# Fitting a nanobody to a ParE-like toxin

How do you cover a greasy patch of protein when charged groups sit right beside it? Hydrocarbon tends to favor burial, while polar groups that give up water need new partners. That was the problem posed by this site on a bacterial ParE-like toxin domain from a type II toxin-antitoxin system.

The target sequence: MVKMMNHNRLQLLPKAEKAIKKLTKKDAALKQRLIEALRQILTDPAEAGEAKTGDLAGIYGYDIYHRGINYEIAYLIDQDDSGHVVVVVVLVGTRENFYEELKRYMKTNQAPFSKP

The starting nanobody: QVQLVESGGGSVQAGGSLRLSCAASGNTDDIKTVGWFRQAPGKEREGVAALIRLLGITYYADSVKGRFTVSLDNAKNTVYLQMNSLKPEDTALYYCAAGRAPDTPGFSREELVDYWGQGTQVTVSA

Predicted structure:
Amino acid sequence: MVKMMNHNRLQLLPKAEKAIKKLTKKDAALKQRLIEALRQILTDPAEAGEAKTGDLAGIYGYDIYHRGINYEIAYLIDQDDSGHVVVVVVLVGTRENFYEELKRYMKTNQAPFSKP
Amino acid sequence: QVQLVESGGGSVQAGGSLRLSCAASGNTDDIKTVGWFRQAPGKEREGVAALIRLLGITYYADSVKGRFTVSLDNAKNTVYLQMNSLKPEDTALYYCAAGRAPDTPGFSREELVDYWGQGTQVTVSA
């Protein structure tokens, strides 16, 4: 069964989508690492990444080590109107400035589950 | 700006297979998510399958998991729905859908679909 074992849904927020496009444009191997990471997160979102604490409580992080750089996928676990689990990818990037960008997201806006 | 045209519908006996096609024309550069909805007589339209173009990640309604496969041929700007092990309950008008947002929850609510096809009928007899 192709892709049928994953019941959880995926949402990429605009900043996360833009980061993935930029990071993977010239790096097909990183693209494949990101796809595999997202599939693992979608399989068991609460166990795949590590829950953040403090100001970032509610965010999970999943690390990818690639060519000496640590990339992180930051995500939320939410539910859609039908009660299905939705993994909301908030940001993808490297550890420098990453936490400050997450803090700004938490203060200003969570992307709505649905488009306004 | 974008037109979607479905084909491949028809009648088939239970257990059979069909492949739906959806040809996209116009400026498709901004399309991020593609997928399929269906509507049976007297029922609400429901999402069937979705695919996020950037990552190739697919999602399916529980009722079709293991039987249906959505795919995209970027060279032909064509979205496919391979339907196997068809059941009478799959009888419906099937719509191709496209969205500019890269999320599959957008396809859980049809209001977030930016472009619709006209639909192609699938009838599965017992």

Every structure and outcome here was a model's prediction, with no experimental test behind it. Residues were numbered sequentially along each chain, not by an antibody scheme. Each mutant was built from, and compared with, the best design so far, which I'll call the reference.

## P102S

Here P102S raised predicted binding by a large margin. The starting design, with Pro102 in CDR3, could not be placed on the target with confidence. Ser102 lay against the target's Leu12, shared a backbone-to-backbone hydrogen bond with it, and also hydrogen-bonded to Glu17. Serine offers an amide hydrogen and a hydroxyl that proline lacks, which probably helped seat the loop. This mutant became the reference.

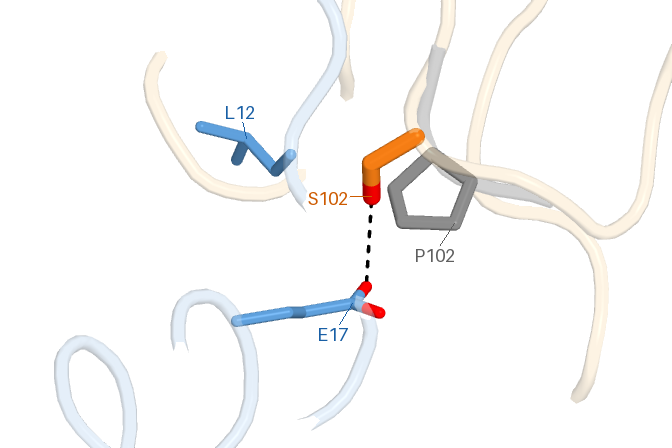
P102S, with the old side chain in gray, the new one in orange, and the target's Leu12 and Glu17 in blue. The close-ups each come from a single predicted structure, whose polar contacts are dashed; the discussion ignores those that don't recur across predictions.

## P105A

For P105A, the affinity prediction went up. Pro105 in CDR3 had made no lasting contact, whereas Ala105 rested on the target's Arg9 and Val86 and hydrogen-bonded through its backbone to Arg9.

Elsewhere, the binder's Tyr59 left the target's Asn6 and hydrogen-bonded to Arg9. Binder Thr104 gained a hydrogen bond to the target's Leu10 backbone, and binder Arg109 a salt bridge to target Asp81. Removing the proline ring apparently let the loop settle along the target's strand. The reference now carried P102S+P105A.

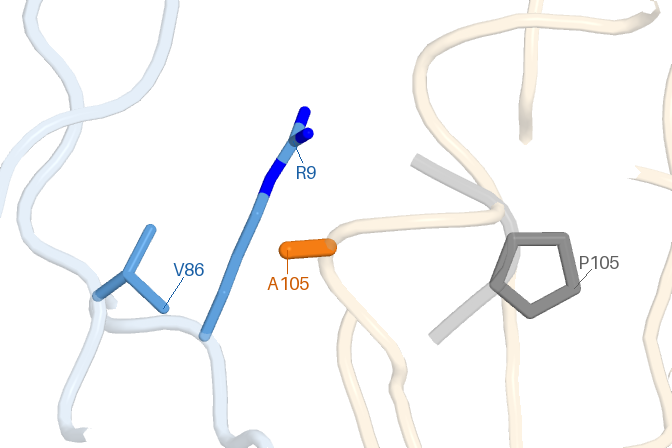
P105A beside the target's Arg9 and Val86, with the old binder laid onto the new pose.

## D103P

The modelled affinity of D103P showed a steep decline from the reference. Asp103 in CDR3 had leaned on the target's Gln11, but with proline the complex had no reliable pose. Its ring plausibly disrupted a backbone that paired with the target on either side. The reference stayed.

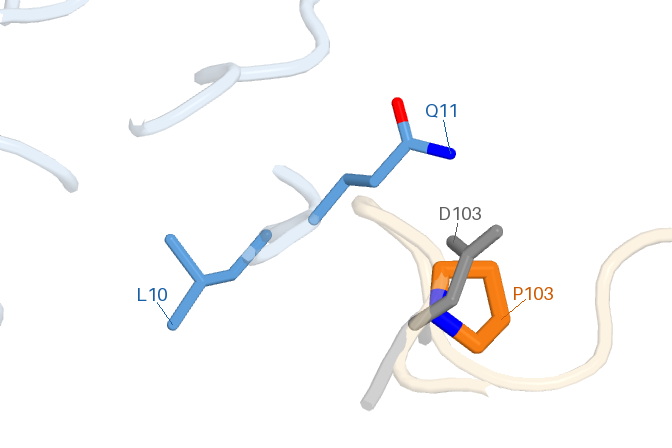
D103P laid onto the earlier design's pose, near the target's Leu10 and Gln11.

## D103N

Mutant D103N was predicted to preserve affinity. Asn103 sat against the target's Gln11 just as aspartate had. The two are similar in shape, so the negative charge seemed dispensable. With nothing gained, Asp103 remained.

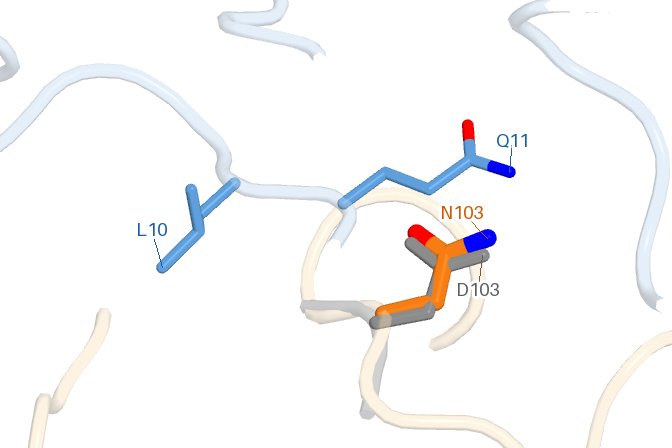
D103N beside the target's Leu10 and Gln11.

## R109K

Once R109K was made, the binder was expected to grip about as tightly as the reference. Lysine, another long, positive side chain, kept this CDR3 position's salt bridge to the target's Asp81. The mutation was not carried forward.

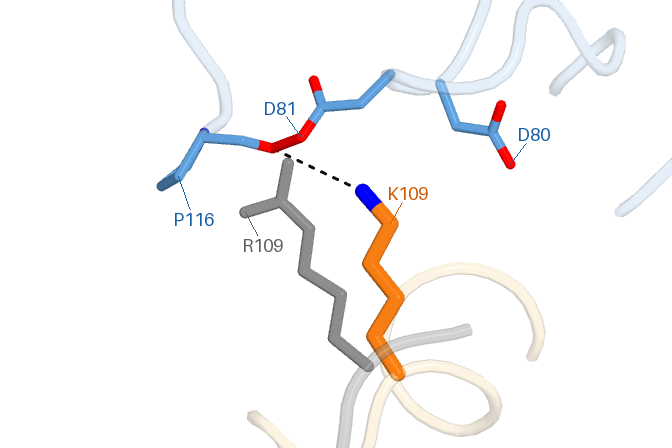
R109K with the target's Asp80, Asp81 and Pro116.

## T58S

Here T58S kept computed binding steady. The backbone of Thr58 in CDR2 had hydrogen-bonded to the target's Asn6, while Ser58 held no persistent contact. The binder's Leu55, meanwhile, picked up the target's Leu38. Either these changes cancelled or neither mattered much, and threonine stayed.

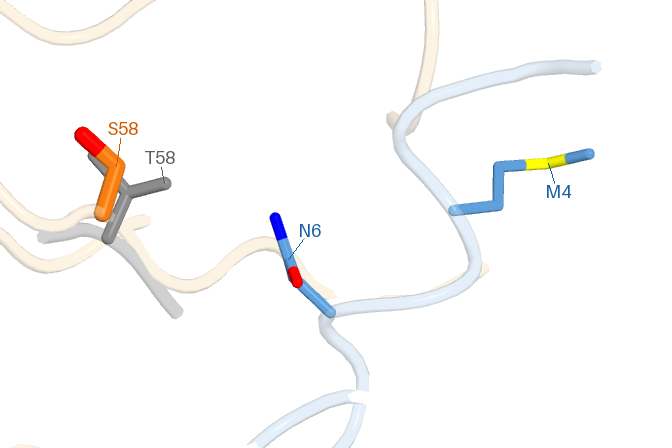
T58S near the target's Met4 and Asn6.

## L55F

For L55F, the affinity prediction dropped sharply. Leu55 in CDR2 had nestled against the target's Leu12 and Ile35. Phenylalanine kept both and also reached Ile20, Lys31 and Leu38, but the binder's Leu54 lost its own contact with Ile20. The ring may have crowded a space that suited leucine, so touching more did not mean fitting better. Leucine was retained.

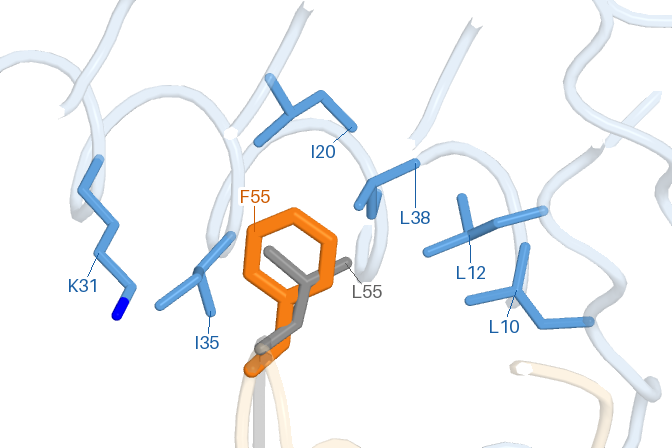
L55F among the target's Leu10, Leu12, Ile20, Lys31, Ile35 and Leu38.

## R109W

The modelled affinity of R109W fell far below the reference. The binder's salt bridge to the target's Asp81 disappeared, and tryptophan found no stable partner, although binder Tyr59 regained target Asn6. The lost charge may have contributed, or the bulky ring may have disturbed CDR3. Arginine stayed.

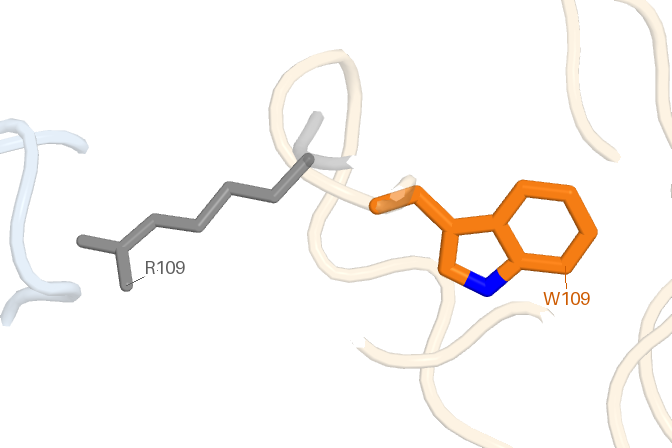
R109W, with the old binder laid onto the new pose and no target residue close enough to draw.

## G56R

Mutant G56R was predicted to lower affinity. Gly56 in CDR2 had only grazed the target's Arg39. Arginine made no sustained contact, and the binder's Leu55 slipped off target Leu12. The loop may have needed glycine's backbone freedom, or two positive charges may have repelled each other. The mutation was dropped.

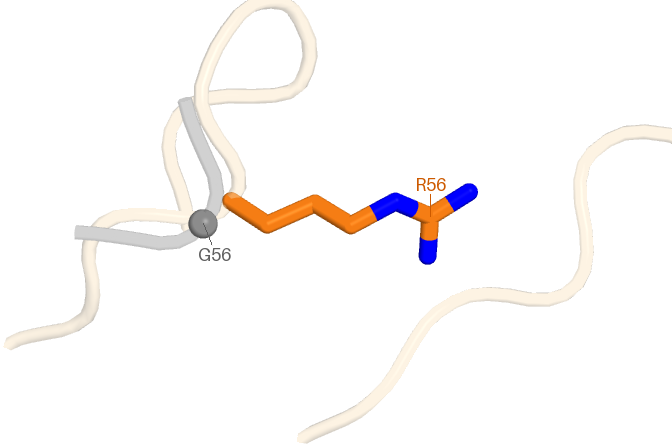
G56R, with no target residue close enough to draw.

## I52D

Once I52D was made, the binder was expected to hold far more loosely than the reference. Ile52 in CDR2 had covered the target's Leu10, whereas aspartate merely brushed Leu12. The binder also lost Leu55's packing on target Leu12 and Tyr59's hydrogen bond to target Arg9. A carboxylate is costly to bury against hydrocarbon, which likely explained the result. Isoleucine remained.

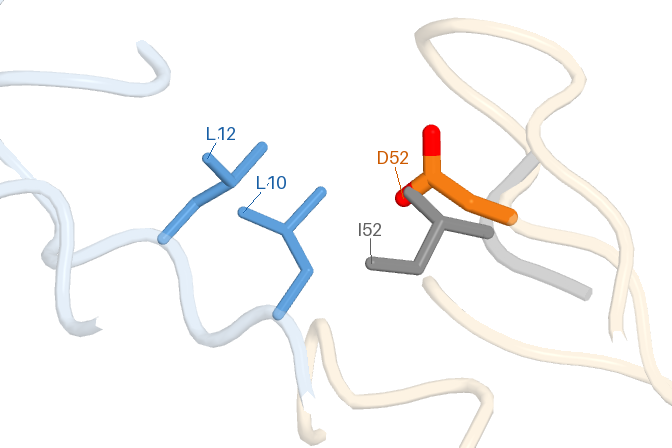
I52D beside the target's Leu10 and Leu12.

## I57M

Here I57M lowered predicted binding. Ile57 in CDR2 had packed against the target's Leu10 and Leu38. Methionine kept those and added Ile35, but the pose shifted and the binder's Leu55 lost target Leu12. The longer, more flexible chain seemed to fit less well than branched isoleucine, and the reference stood.

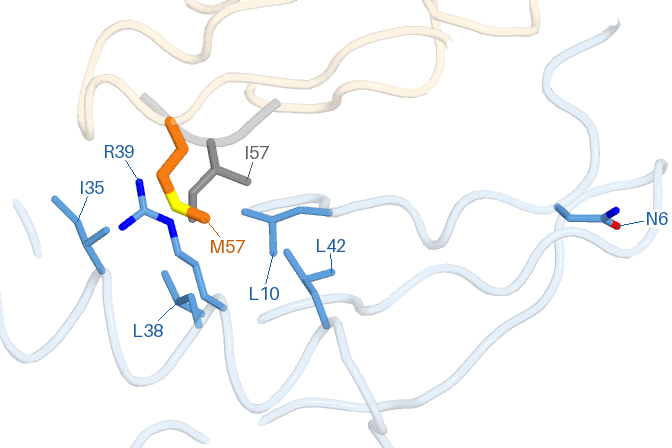
I57M with the target's Asn6, Leu10, Ile35, Leu38, Arg39 and Leu42.

## T104L

For T104L, the affinity prediction rose. Thr104 in CDR3 had paired its backbone with that of the target's Leu10 and made a further hydrogen bond to the same backbone. Leucine kept the pairing and traded the extra bond for packing against Leu10, probably burying more greasy surface.

The salt bridge from binder Arg109 to target Asp81 vanished too, suggesting that its loss alone had not explained R109W. The reference became P102S+T104L+P105A.

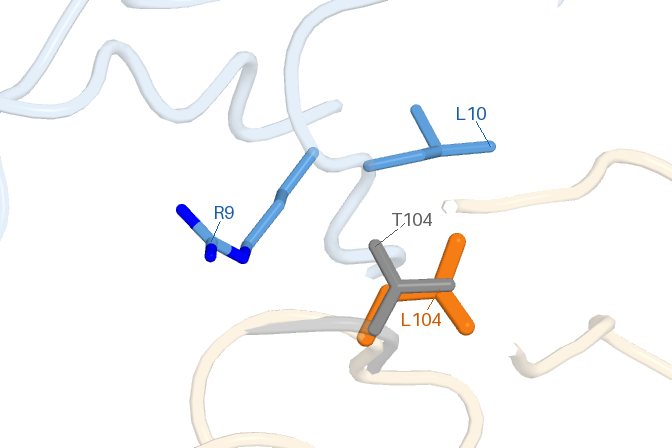
T104L beside the target's Arg9 and Leu10.

## G106L

The modelled affinity of G106L declined from the reference. Neither glycine nor leucine at this CDR3 position stayed in touch with the target. The binder's Leu54 gained target Glu17, but binder Ala105 lost its packing on target Arg9 and Val86. The effect looked indirect, perhaps a change in loop shape, and glycine was kept.

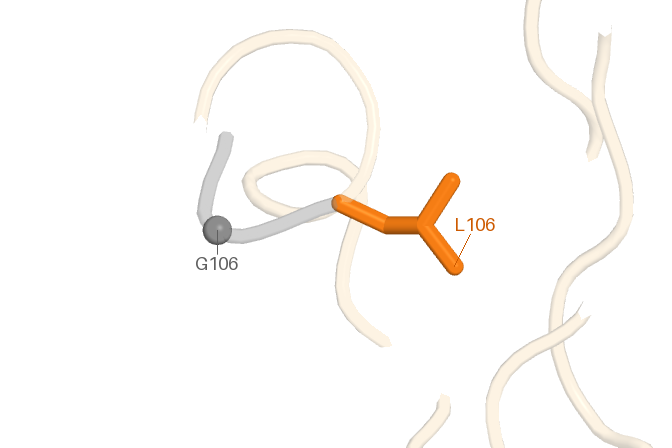
G106L, with the old binder laid onto the new pose and no target residue near enough to show.

## L54E

Mutant L54E was predicted to weaken affinity severely. Leu54 in CDR2 had rested on the target's Ile20, with its backbone hydrogen-bonded to Lys31. With glutamate, no dependable pose emerged. A charge probably could not replace that hydrophobic contact, particularly near the target's negative Glu17. The mutation was discarded.

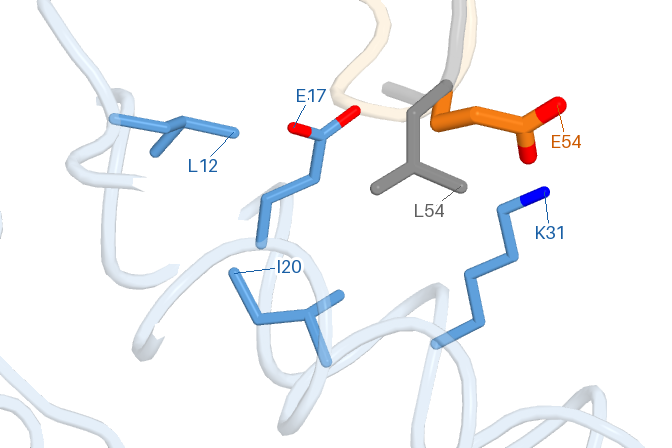
L54E laid onto the earlier design's pose, with the target's Leu12, Glu17, Ile20 and Lys31.

## L54V

Once L54V was made, the expected grip was much looser than that of the reference. Valine touched the target's Lys21 instead of Ile20 and Lys31. The binder's Leu55, Lys65 and Ser102 also lost, respectively, their interactions with the target's Leu12, Met5 and Glu17. Being hydrophobic was apparently not enough without leucine's reach and shape, so Leu54 stayed.

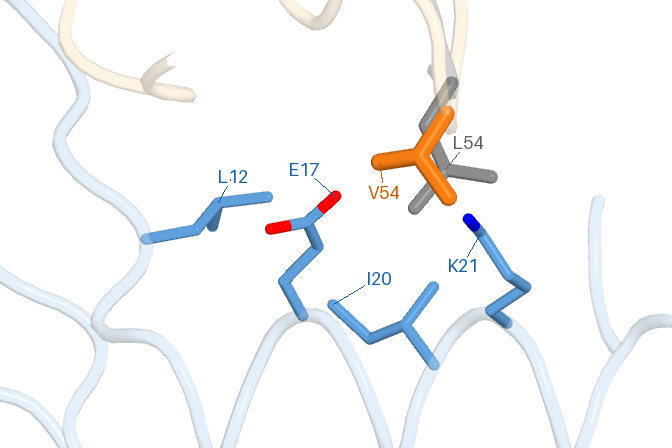
L54V near the target's Leu12, Glu17, Ile20 and Lys21.

## K32H

Here K32H cut predicted binding sharply. Lys32 in CDR1 had lain against the target's Glu17 and formed a salt bridge with it. Histidine, shorter and mostly neutral, kept the contact but offered only a hydrogen bond. The binder's Leu54 gained target Glu17, while binder Lys65 and Ser108 let go of target Met5 and Arg9, respectively. The missing charge pair was the likeliest cause, and lysine remained.

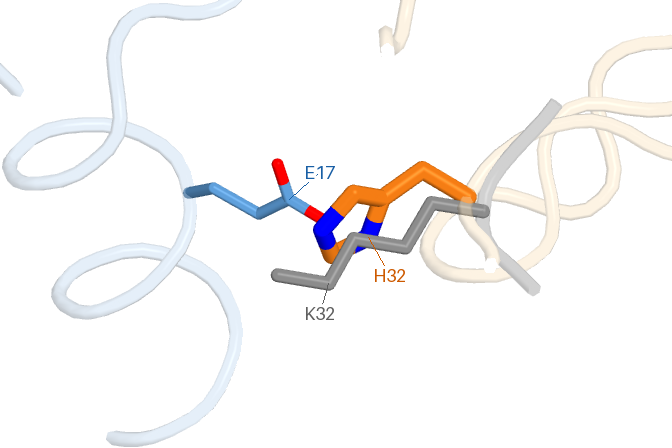
K32H beside the target's Glu17.

## S108W

For S108W, the affinity prediction was essentially flat. Ser108 in CDR3 had hydrogen-bonded to the target's Arg9, and tryptophan packed against it instead, while the binder's framework Lys65 lost target Met5. Aromatic rings can associate favorably with arginine, so the exchange may have been an even one. The reference kept serine.

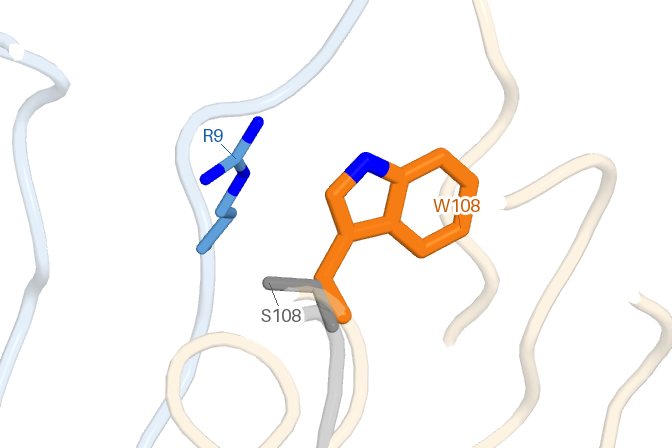
S108W beside the target's Arg9.

## S102M

The modelled affinity of S102M showed a large decline from the reference. Serine in CDR3 had engaged the target's Leu12 and Glu17, but methionine left the binder without a credible pose. Since methionine has an amide hydrogen too, avoiding proline did not seem sufficient. Serine's small size, its hydroxyl, or both probably mattered, and it stayed.

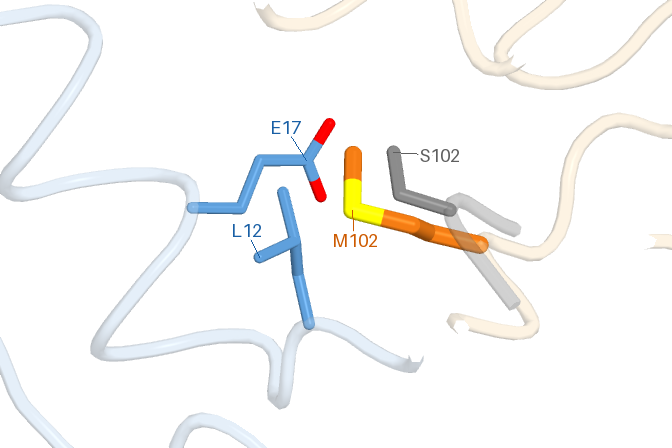
S102M laid onto the earlier design's pose, with the target's Leu12 and Glu17.

## The resulting design

The best design overall was P102S+T104L+P105A. It had a confidently modelled interface and was predicted to bind far better than the starting nanobody.

Its sequence: QVQLVESGGGSVQAGGSLRLSCAASGNTDDIKTVGWFRQAPGKEREGVAALIRLLGITYYADSVKGRFTVSLDNAKNTVYLQMNSLKPEDTALYYCAAGRASDLAGFSREELVDYWGQGTQVTVSA

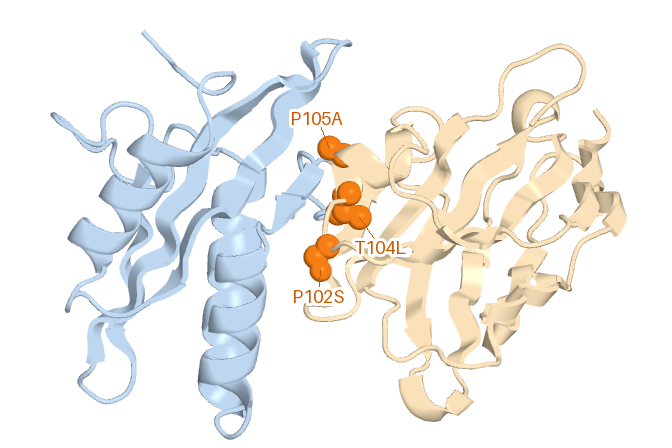
The final complex, with the target in pale blue, the binder in pale orange, and side chains that differ from the start as orange spheres.

## What this target wanted

The predictions favored a CDR3 able to pair its backbone with the target's strand at Leu10 and Leu12. That meant small, polar Ser102, aspartate or asparagine at 103, hydrophobic Leu104, and compact Ala105 against the target's Arg9 and Val86. Proline was disfavored at binder positions 102, 103 and 105.

In CDR2, they favored closely fitted aliphatic side chains. The binder's Ile52 and Ile57 covered the target's Leu10, with Ile57 also reaching Leu38. Binder Leu54 met target Ile20, and binder Leu55 met target Leu12 and Ile35. Around this core, the target's Glu17 was best served by the binder's positive Lys32 and by Ser102, while target Arg9 took a hydrogen bond from binder Tyr59. Binder positions 58 and 108 tolerated the changes tried, and 109 accepted lysine but not tryptophan.

Above all, the predictions argued against putting acids into the hydrophobic core, reshaping its side chains merely to add contacts, or replacing the binder's Gly56 and Gly106 with bulky residues.